The target is a NifU N-terminal domain-containing protein of the NIF FeS cluster assembly system, from the Nitrospinae/Tectomicrobia group.

Target sequence: MTPAFVDAHHYSETVLGHIAEPHNVGAIERPDAVGRGTNPSCGDEVTLYLRFEGERVAEAKMEILGCGAITASMSALTDMAGGKTAEELMAITPEQIAEHLGGLPRHKRHCAQLAQRVLRDALKDRA

Starting nanobody (VHH), numbered sequentially along the chain: EVQLVESGGGLVQAGDSLRLSCTASGRTSDPLNAAWFRQAPGKEREFVSVIFLVSGRTDYADSVRGRFSISADSAKNTVYLQMNSLKPEDTAVYYCAVTDRYLPHLRPKESEIDHWGQGTQVTVSS

A model of the two together, with the target as the first chain:
């Protein structure tokens, strides 16, 4: 039986860790790129901030109002972004985000897709 | 949709203890935080306590810290508020509340609550 309070039976330990303590929460004061996305089904609202030093990401932060799965996906994405070029960021797939999380339940895989769309939105004016 | 049903309220004397329960039903929600709020007659509804359901972190309003304890039993879809050393000032309708979203701050604001219970009356006589 899936508890109504937490869908813990469907999440990896990695996902649960990101939910409990999301990485890189906050805004960047002078970001080089900002991406936004929403998911009307969940009411998720996500903002990603990137700052580059030269061609590589020096800082990635996010603000989020969303469910556990999108929170974990964005937390993981901000970790994955460090040190990457815009070209390398554009190559990140939803499957790679989910793999970094130890998998996502089938009904939550759209959260990794939203995270990728937010990343692509952040890069739309810079690539 | 999530429906929240509080129970355990009643009339007690100052110094007594009482345990409130909030049972969630429904299948479409992934609540991340559960909280208790209360509203005394003629006052605004105020925060009492919160539990972060994944981490287990808790917080309490200063007026109840040390006397009240929040806990959760995920297997029963239930959140509890243990209220010890009750005072007449604790008299209020107590509301269970849940948020389905990550919050970057410890205490949820009323506007951030996604689901409310209908409330249970607690009356503490002197």
């Amino acid at each position: 039986m899936t508890p109504a309070f937490v869908d813990a039976h469907h999440y990896s330990e990695t996902v649960l860790g990101h939910i409990a303590e999301p990485h890189n929460v906050g805004a960047i004061e002078r970001p080089d790129a900002v991406g936004r996305g929403t998911n009307p089904s969940c009411g998720d609202e996500v903002t990603l901030y990137l700052r580059f030093e030269g061609e590589r990401v020096a800082e990635a932060k996010m603000e989020i109002l969303g469910c556990g799965a999108i929170t974990a996906s964005m937390s993981a994405l901000t970790d994955m972004a460090g040190g990457k070029t815009a070209e390398e960021l554009m190559a990140i797939t939803p499957e790679q985000i989910a793999e970094h999380l130890g998998g996502l339940p089938r009904h939550k895989r759209h959260c990794a897709q939203l995270a990728q769309r937010v990343l692509r939105d952040a890069l739309k004016d810079r690539a | 949709e999530v429906q929240l049903v509080e129970s355990g309220g009643g009339l007690v004397q100052a110094g007594d203890s009482l345990r409130l329960s909030c049972t969630a039903s429904g299948r479409t929600s992934d609540p991340l935080n559960a909280a208790w709020f209360r509203q005394a007659p003629g006052k605004e509804r105020e925060f009492v306590s919160v539990i972060f359901l994944v981490s287990g972190r808790t917080d309490y309003a200063d007026s109840v810290r040390g006397r009240f304890s929040i806990s959760a039993d995920s297997a029963k879809n239930t959140v509890y508020l243990q209220m010890n050393s009750l005072k007449p000032e604790d008299t209020a309708v107590y509301y269970c509340a849940v948020t389905d979203r990550y919050l970057p701050h410890l205490r949820p604001k009323e506007s951030e609550i996604d689901h409310w219970g209908q409330g249970t009356q607690v009356t503490v006589s002197s």

All structures and outcomes described here are computed predictions that no experiment has checked.

## Mutant 1: positions 26 and 29

The CDR1 mutant p.Gly26Arg/p.Ser29Gly ranks about level with the starting design, which remains the incumbent. Neither original residue makes a lasting contact with the target. Arg26 also finds no partner, and Gly29 only grazes target Phe5. The nanobody shifts so that its framework Ser74 meets target Pro3 and hydrogen-bonds to the backbone of target Thr2, with no net benefit.

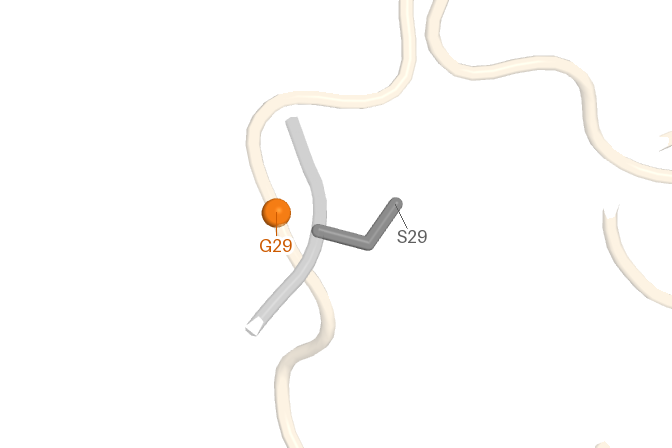
Close-up of p.Ser29Gly, with no target residue near enough to draw; in close-ups the old side chain is gray, the new one orange and target residues blue. The close-ups each come from a single predicted structure, whose polar contacts are dashed; some don't hold up in repeat predictions, and the text doesn't count them.

## Mutant 2: positions 32 and 104

Together, p.Leu32Tyr/p.Pro104Leu are predicted to impair binding severely and are dropped. In the incumbent, CDR1 Leu32 rests against target Gly68, in a helix, while CDR3 Pro104 has no regular partner. The mutant cannot be placed reliably on the target. A tyrosine may be too large to lie against the exposed backbone of a glycine, but losing proline could also loosen CDR3, and this pair does not separate the two effects.

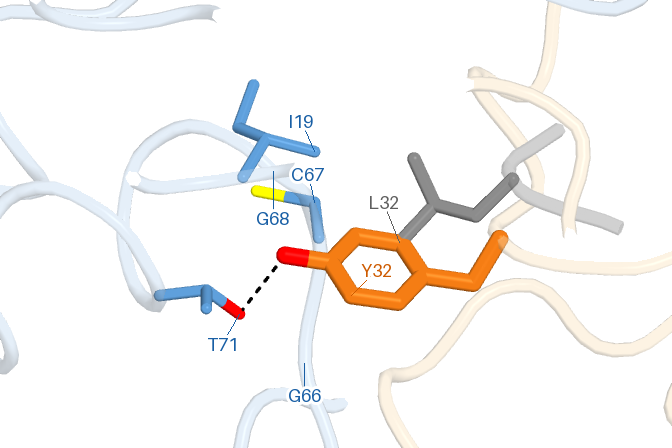
Close-up of p.Leu32Tyr with target Ile19, Gly66, Cys67, Gly68 and Thr71.

## Mutant 3: positions 101 and 102

With p.Arg101Glu/p.Tyr102Ile in CDR3, the nanobody ranks far worse, so the incumbent stays. Binder Arg101 normally lies along target Leu65 and Gly66. Its neighbour Tyr102 fits against target Pro22, Ile64 and Thr71 and shares a main-chain hydrogen bond with target Gly66. No dependable complex emerges for the mutant. Isoleucine probably cannot cover the surface that the aromatic ring does, though the charge reversal beside it may contribute too.

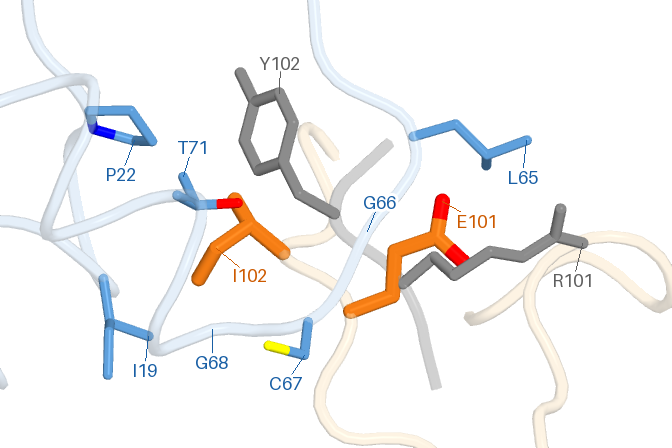
The p.Arg101Glu/p.Tyr102Ile site, with target residues including Pro22, Leu65, Gly66 and Thr71.

## Mutant 4: position 30

The single CDR1 mutation p.Asp30Ile is predicted to diminish binding greatly and is not kept. Binder Asp30 forms a salt bridge with target Lys108 and a hydrogen bond with target Tyr11. Isoleucine can make neither, and the mutant's position on the target becomes uncertain. The likely cost is the loss of a polar anchor in an interface otherwise made mostly of packing contacts.

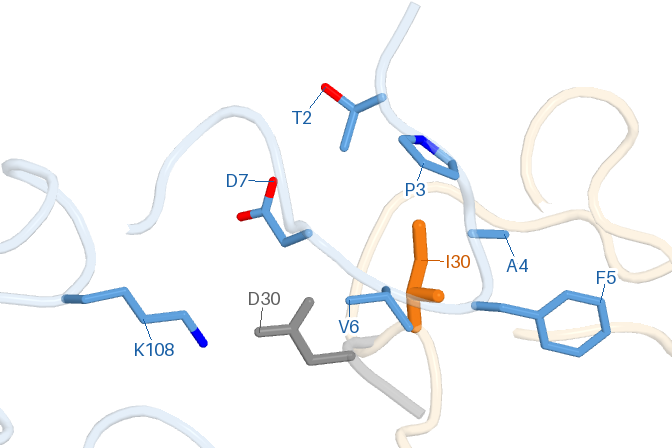
The p.Asp30Ile mutant laid onto the incumbent's pose, with target Thr2 through Asp7 and Lys108.

## Mutant 5: position 30

At the same site, p.Asp30Asn ranks far worse than the incumbent, and aspartate is retained. Asparagine has nearly the same size and can still form hydrogen bonds, yet it too yields no trustworthy pose. What it shares with isoleucine is the absence of a negative charge. This suggests that the carboxylate, paired with target Lys108, is the feature that matters.

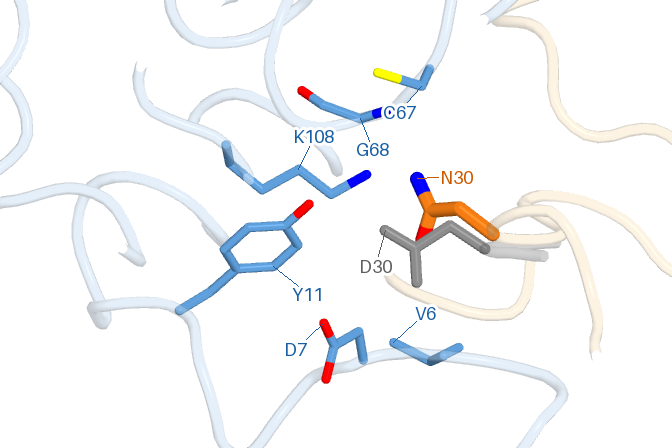
The p.Asp30Asn mutant overlaid on the incumbent's pose, with target residues including Asp7, Tyr11 and Lys108.

## Mutant 6: positions 53 and 55

In CDR2, p.Leu53Asn/p.Ser55Tyr is predicted to impair binding sharply, leaving the incumbent in place. Binder Leu53 sits against the ring of target Phe5, and binder Ser55 against target Ala20, in a helix. The mutant's contacts cannot be assigned with confidence. A polar amide would be a poor substitute for leucine beside an aromatic ring, and tyrosine could crowd the helix; either or both may be responsible.

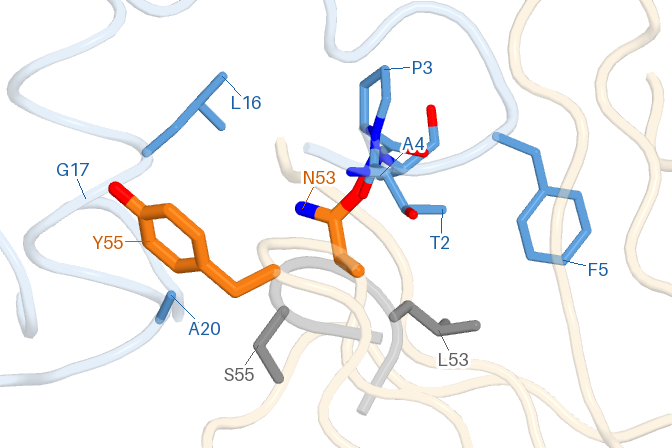
Close-up of p.Leu53Asn/p.Ser55Tyr with target residues including Phe5, Leu16, Gly17 and Ala20.

## Mutant 7: positions 29 and 100

The combination p.Ser29Glu/p.Asp100Tyr ranks far worse and is discarded. CDR1 Ser29 has no persistent target contact, and CDR3 Asp100 only brushes target Gly66 and Cys67, yet the mutant has no well-defined binding mode. Lost contacts do not account for so large an effect. Both new side chains are larger and alter the charge, which might disturb the shape of the loops.

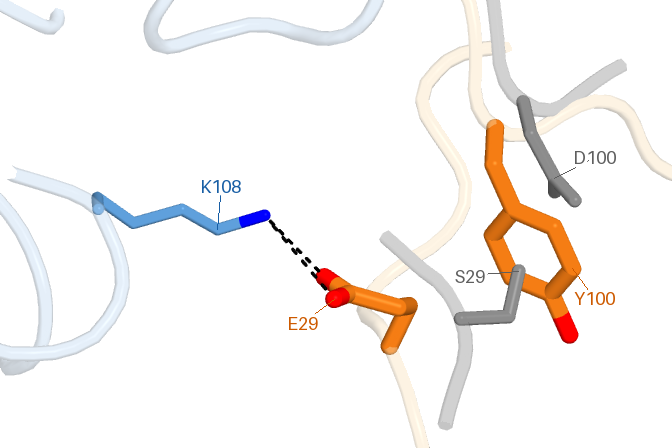
The p.Ser29Glu/p.Asp100Tyr mutations, shown with target Lys108.

## Mutant 8: position 54

The CDR2 mutation p.Val54Tyr is predicted to improve binding, and this mutant becomes the incumbent. Binder Val54 covers a hydrophobic helical patch formed by target Leu16, Ile19 and Ala20. Tyr54 preserves those contacts and also reaches target Val6, in the N-terminal loop. The longer aromatic side chain plausibly helps by spanning helix and loop and burying more nonpolar surface.

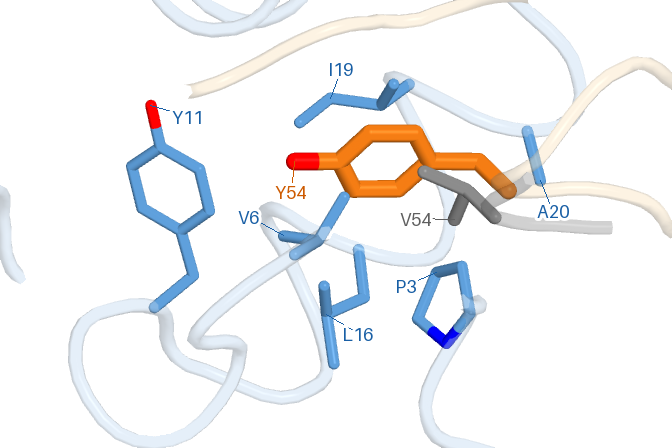
Close-up of p.Val54Tyr among target Pro3, Val6, Tyr11, Leu16, Ile19 and Ala20.

## Mutant 9: positions 32 and 100

Added to the Tyr54 incumbent, p.Leu32Ile/p.Asp100Lys ranks worse and is not carried forward. Whereas binder Leu32 presses on target Gly68, Ile32 merely skims target Gly66 and Cys67. Binder Lys100 stays as marginal to those two residues as the aspartate was. Isoleucine branches closer to the backbone and may fit less well than leucine, but the reversed charge at binder position 100 cannot be excluded as a cause.

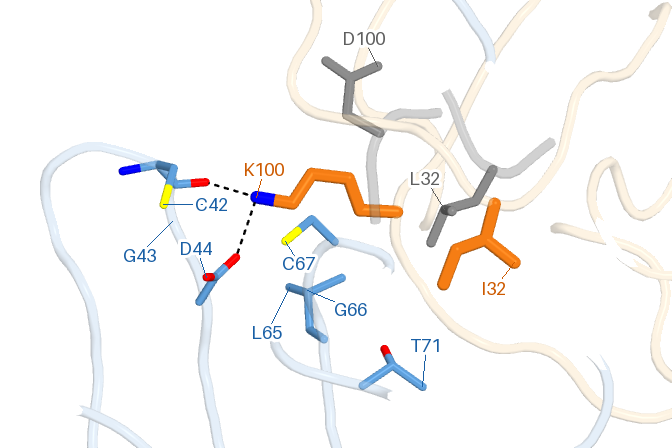
The p.Leu32Ile/p.Asp100Lys mutations, with target residues including Asp44, Gly66, Cys67 and Thr71.

## Mutant 10: position 55

On its own, p.Ser55Gly is predicted to diminish binding, so serine stays in CDR2. Removing the side chain ends this position's contact with target Ala20. Binder Phe52 now leans on that alanine, apparently without making up the difference. The serine seems to supply useful close packing, and glycine may also leave the loop more flexible.

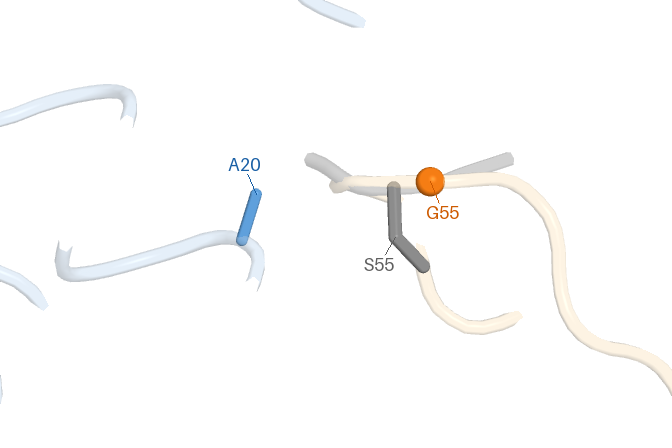
Close-up of p.Ser55Gly beside target Ala20.

## Mutant 11: position 29

The p.Ser29Val mutant ranks far worse than the incumbent and is set aside. Binder Ser29 has no stable target contact to lose, and the mutant gives no reliable complex, so contacts leave the result unexplained. Since glycine was tolerated here in mutant 1, one reading is that a larger, branched side chain distorts CDR1 right next to the Asp30 anchor.

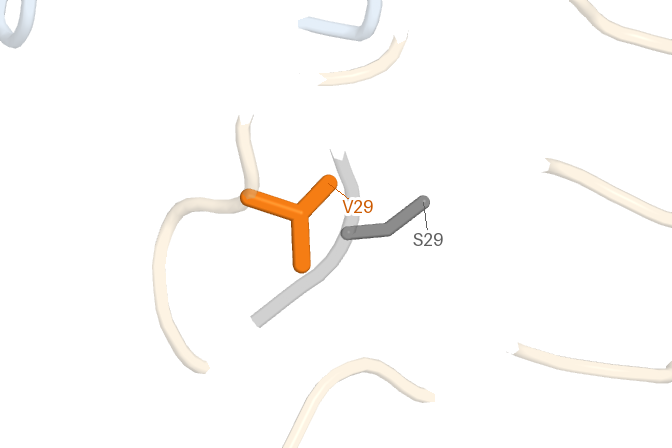
Close-up of p.Ser29Val, with no target residue near enough to be shown.

## Mutant 12: positions 29 and 100

The pair p.Ser29Gly/p.Asp100Glu is predicted to boost binding, and both mutations join Tyr54 in the incumbent. Unlike the serine, binder Gly29 comes into light contact with target Phe5, Val6, Asp7 and His9. Binder Glu100 keeps the negative charge and the same faint contact with target Gly66 and Cys67.

Elsewhere, binder Cys22 now meets target Phe5, binder Asn77 hydrogen-bonds to that residue's backbone, and binder Phe52 reaches target Ala20. Glycine may let CDR1 settle closer to the target's N-terminal loop. However, it brought no gain alongside p.Gly26Arg, and neither mutation here is tested alone, so the credit belongs to the pair.

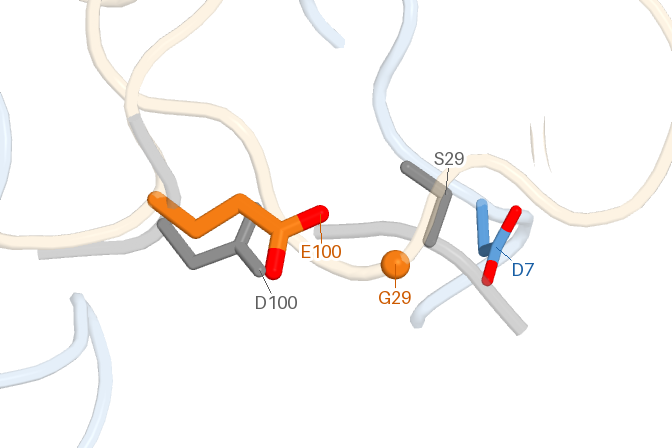
The p.Ser29Gly/p.Asp100Glu mutations, shown with target Asp7.

## Mutant 13: position 31

With p.Pro31Val in CDR1, the nanobody ranks better and takes over as the incumbent. Valine lies against target Phe5 as proline did, but the pose moves. Binder Thr28 gains contact with target Phe5, while binder Cys22 and Ala34 lose theirs. Binder Asp30 trades its hydrogen bond to target Tyr11 for one to target His9, and binder Tyr102 extends to target Val25.

The benefit therefore looks indirect. Valine keeps the position hydrophobic while lifting proline's backbone restraint, which may allow the surrounding interface to find a better fit.

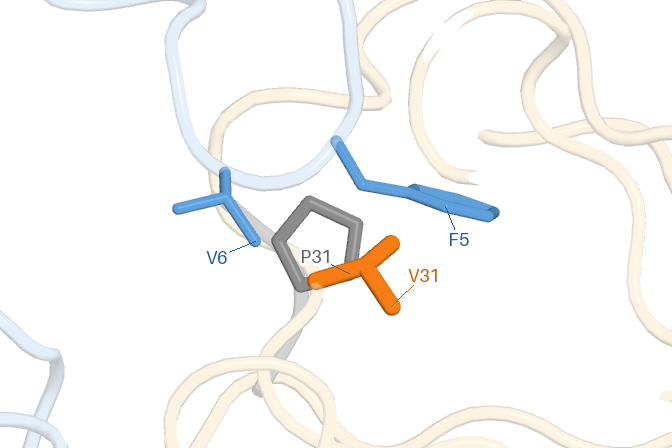
Close-up of p.Pro31Val with target Phe5 and Val6.

## Mutant 14: position 32

Made singly in the Val31 incumbent, p.Leu32Tyr is predicted to impair binding heavily, and leucine is kept. Binder Tyr32 retains the contact with target Gly68, adds a hydrogen bond to its backbone and also touches target Cys67. Meanwhile, binder Asp30 loses its salt bridge to target Lys108, binder Gly29 its backbone hydrogen bond to target His9, and binder Tyr102 its contact with target Val25.

The larger ring seems to gain local contacts by displacing more valuable ones. That reading agrees with mutant 2 and with the sensitivity of binder Asp30.

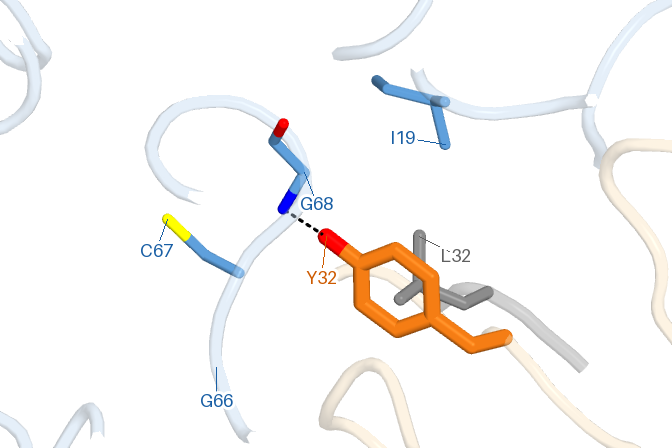
The p.Leu32Tyr site with target Ile19, Gly66, Cys67 and Gly68.

## Mutant 15: position 101

The CDR3 mutation p.Arg101Lys leaves predicted binding essentially unchanged, and the incumbent stands. Like arginine, lysine runs along target Leu65 and Gly66. It also forms a salt bridge with target Asp44 and a hydrogen bond to the backbone of target Cys42. These additions may only repay the cost of taking polar groups out of water, with the shared packing doing most of the work.

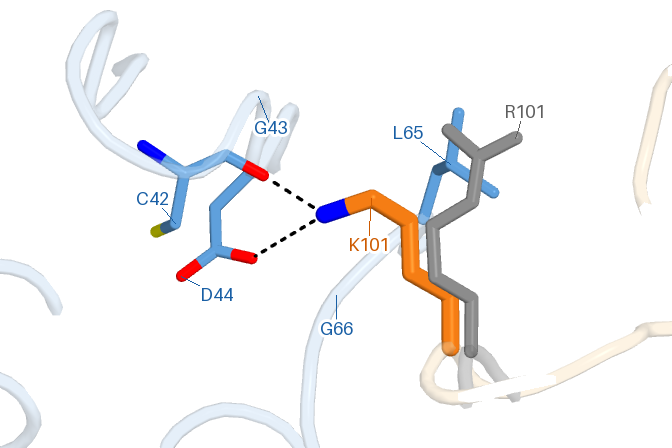
Close-up of p.Arg101Lys with target Cys42, Gly43, Asp44, Leu65 and Gly66.

## Mutant 16: positions 34 and 104

The double mutant p.Ala34Val/p.Pro104Val ranks about the same as the incumbent and is not adopted. Neither original residue holds a consistent target contact. CDR1 Val34 just reaches target Phe5, and CDR3 Val104 settles on target Val25. Binder Phe52 picks up target Ile19 and Ala20, but binder Tyr102 lets go of target Val25 and Ile64. Hydrophobic contact appears to be redistributed with little overall gain.

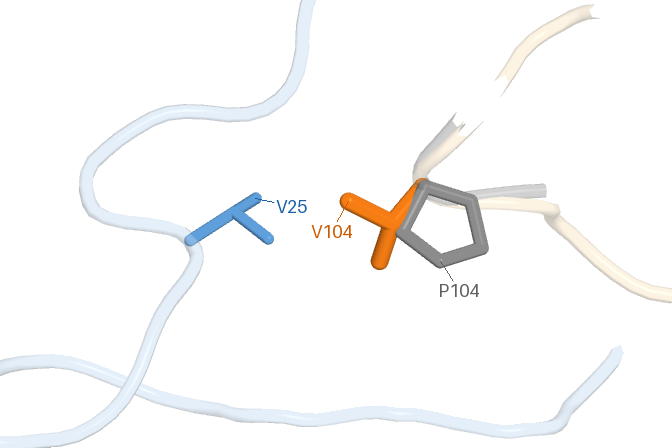
Close-up of p.Pro104Val next to target Val25.

## Mutant 17: position 109

For p.Lys109Arg, the ranking hardly moves, and the incumbent is unchanged. Neither side chain at this CDR3 position engages the target in any sustained way. Exchanging one positive residue for another outside the contact surface would be expected to matter little.

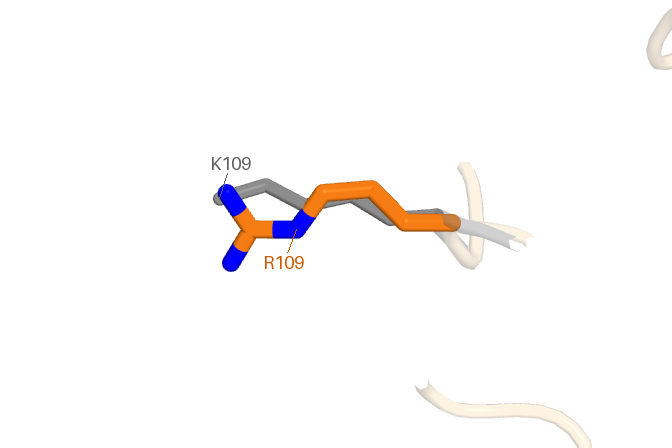
Close-up of p.Lys109Arg, with no target residue within drawing distance.

## The best design

The overall best is mutant 13, which carries p.Ser29Gly/p.Pro31Val/p.Val54Tyr/p.Asp100Glu. It ranks far better than the starting nanobody, and its interface is predicted with confidence.

Final sequence: EVQLVESGGGLVQAGDSLRLSCTASGRTGDVLNAAWFRQAPGKEREFVSVIFLYSGRTDYADSVRGRFSISADSAKNTVYLQMNSLKPEDTAVYYCAVTERYLPHLRPKESEIDHWGQGTQVTVSS

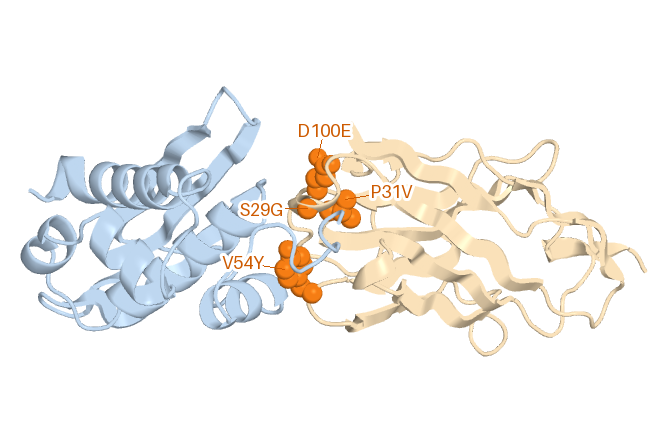
The whole final complex, with the target pale blue, the binder pale orange and the side chains that differ from the start as orange spheres.

## What this target wants from a binder

The predictions favor a binder that surrounds target Phe5 with largely nonpolar groups, here from binder Ala24, Thr28, Val31 and Leu53. Framework Ser74 and Asn77 add packing and hydrogen bonds to the backbone of the same target loop. Nearby, binder position 30 calls for a negative charge: aspartate pairs with target Lys108 and hydrogen-bonds to target His9. Valine is preferred to proline at binder position 31, and Gly29 with Glu100 is favored as a pair.

In CDR2, the predictions favor tyrosine at position 54, spanning target Val6, Leu16, Ile19 and Ala20, and serine over glycine at position 55. Against target Gly68, binder Leu32 is the best fit tried. In CDR3, a long, positive side chain at position 101, either arginine or lysine, suits target Leu65 and Gly66. Binder Tyr102 lies against target Pro22, Val25, Ile64 and Thr71 and looks worth preserving, although it is never mutated alone.

The clearest things to avoid in the binder are a neutral residue at position 30, valine at 29, tyrosine at 32 and glycine at 55. Paired mutations also cast doubt on Glu29, Ile32, Asn53, Tyr55, Tyr100, Lys100, Glu101 and Ile102. An added hydrogen bond or salt bridge does not by itself improve predicted binding, so each new contact should be weighed against what the rest of the interface loses.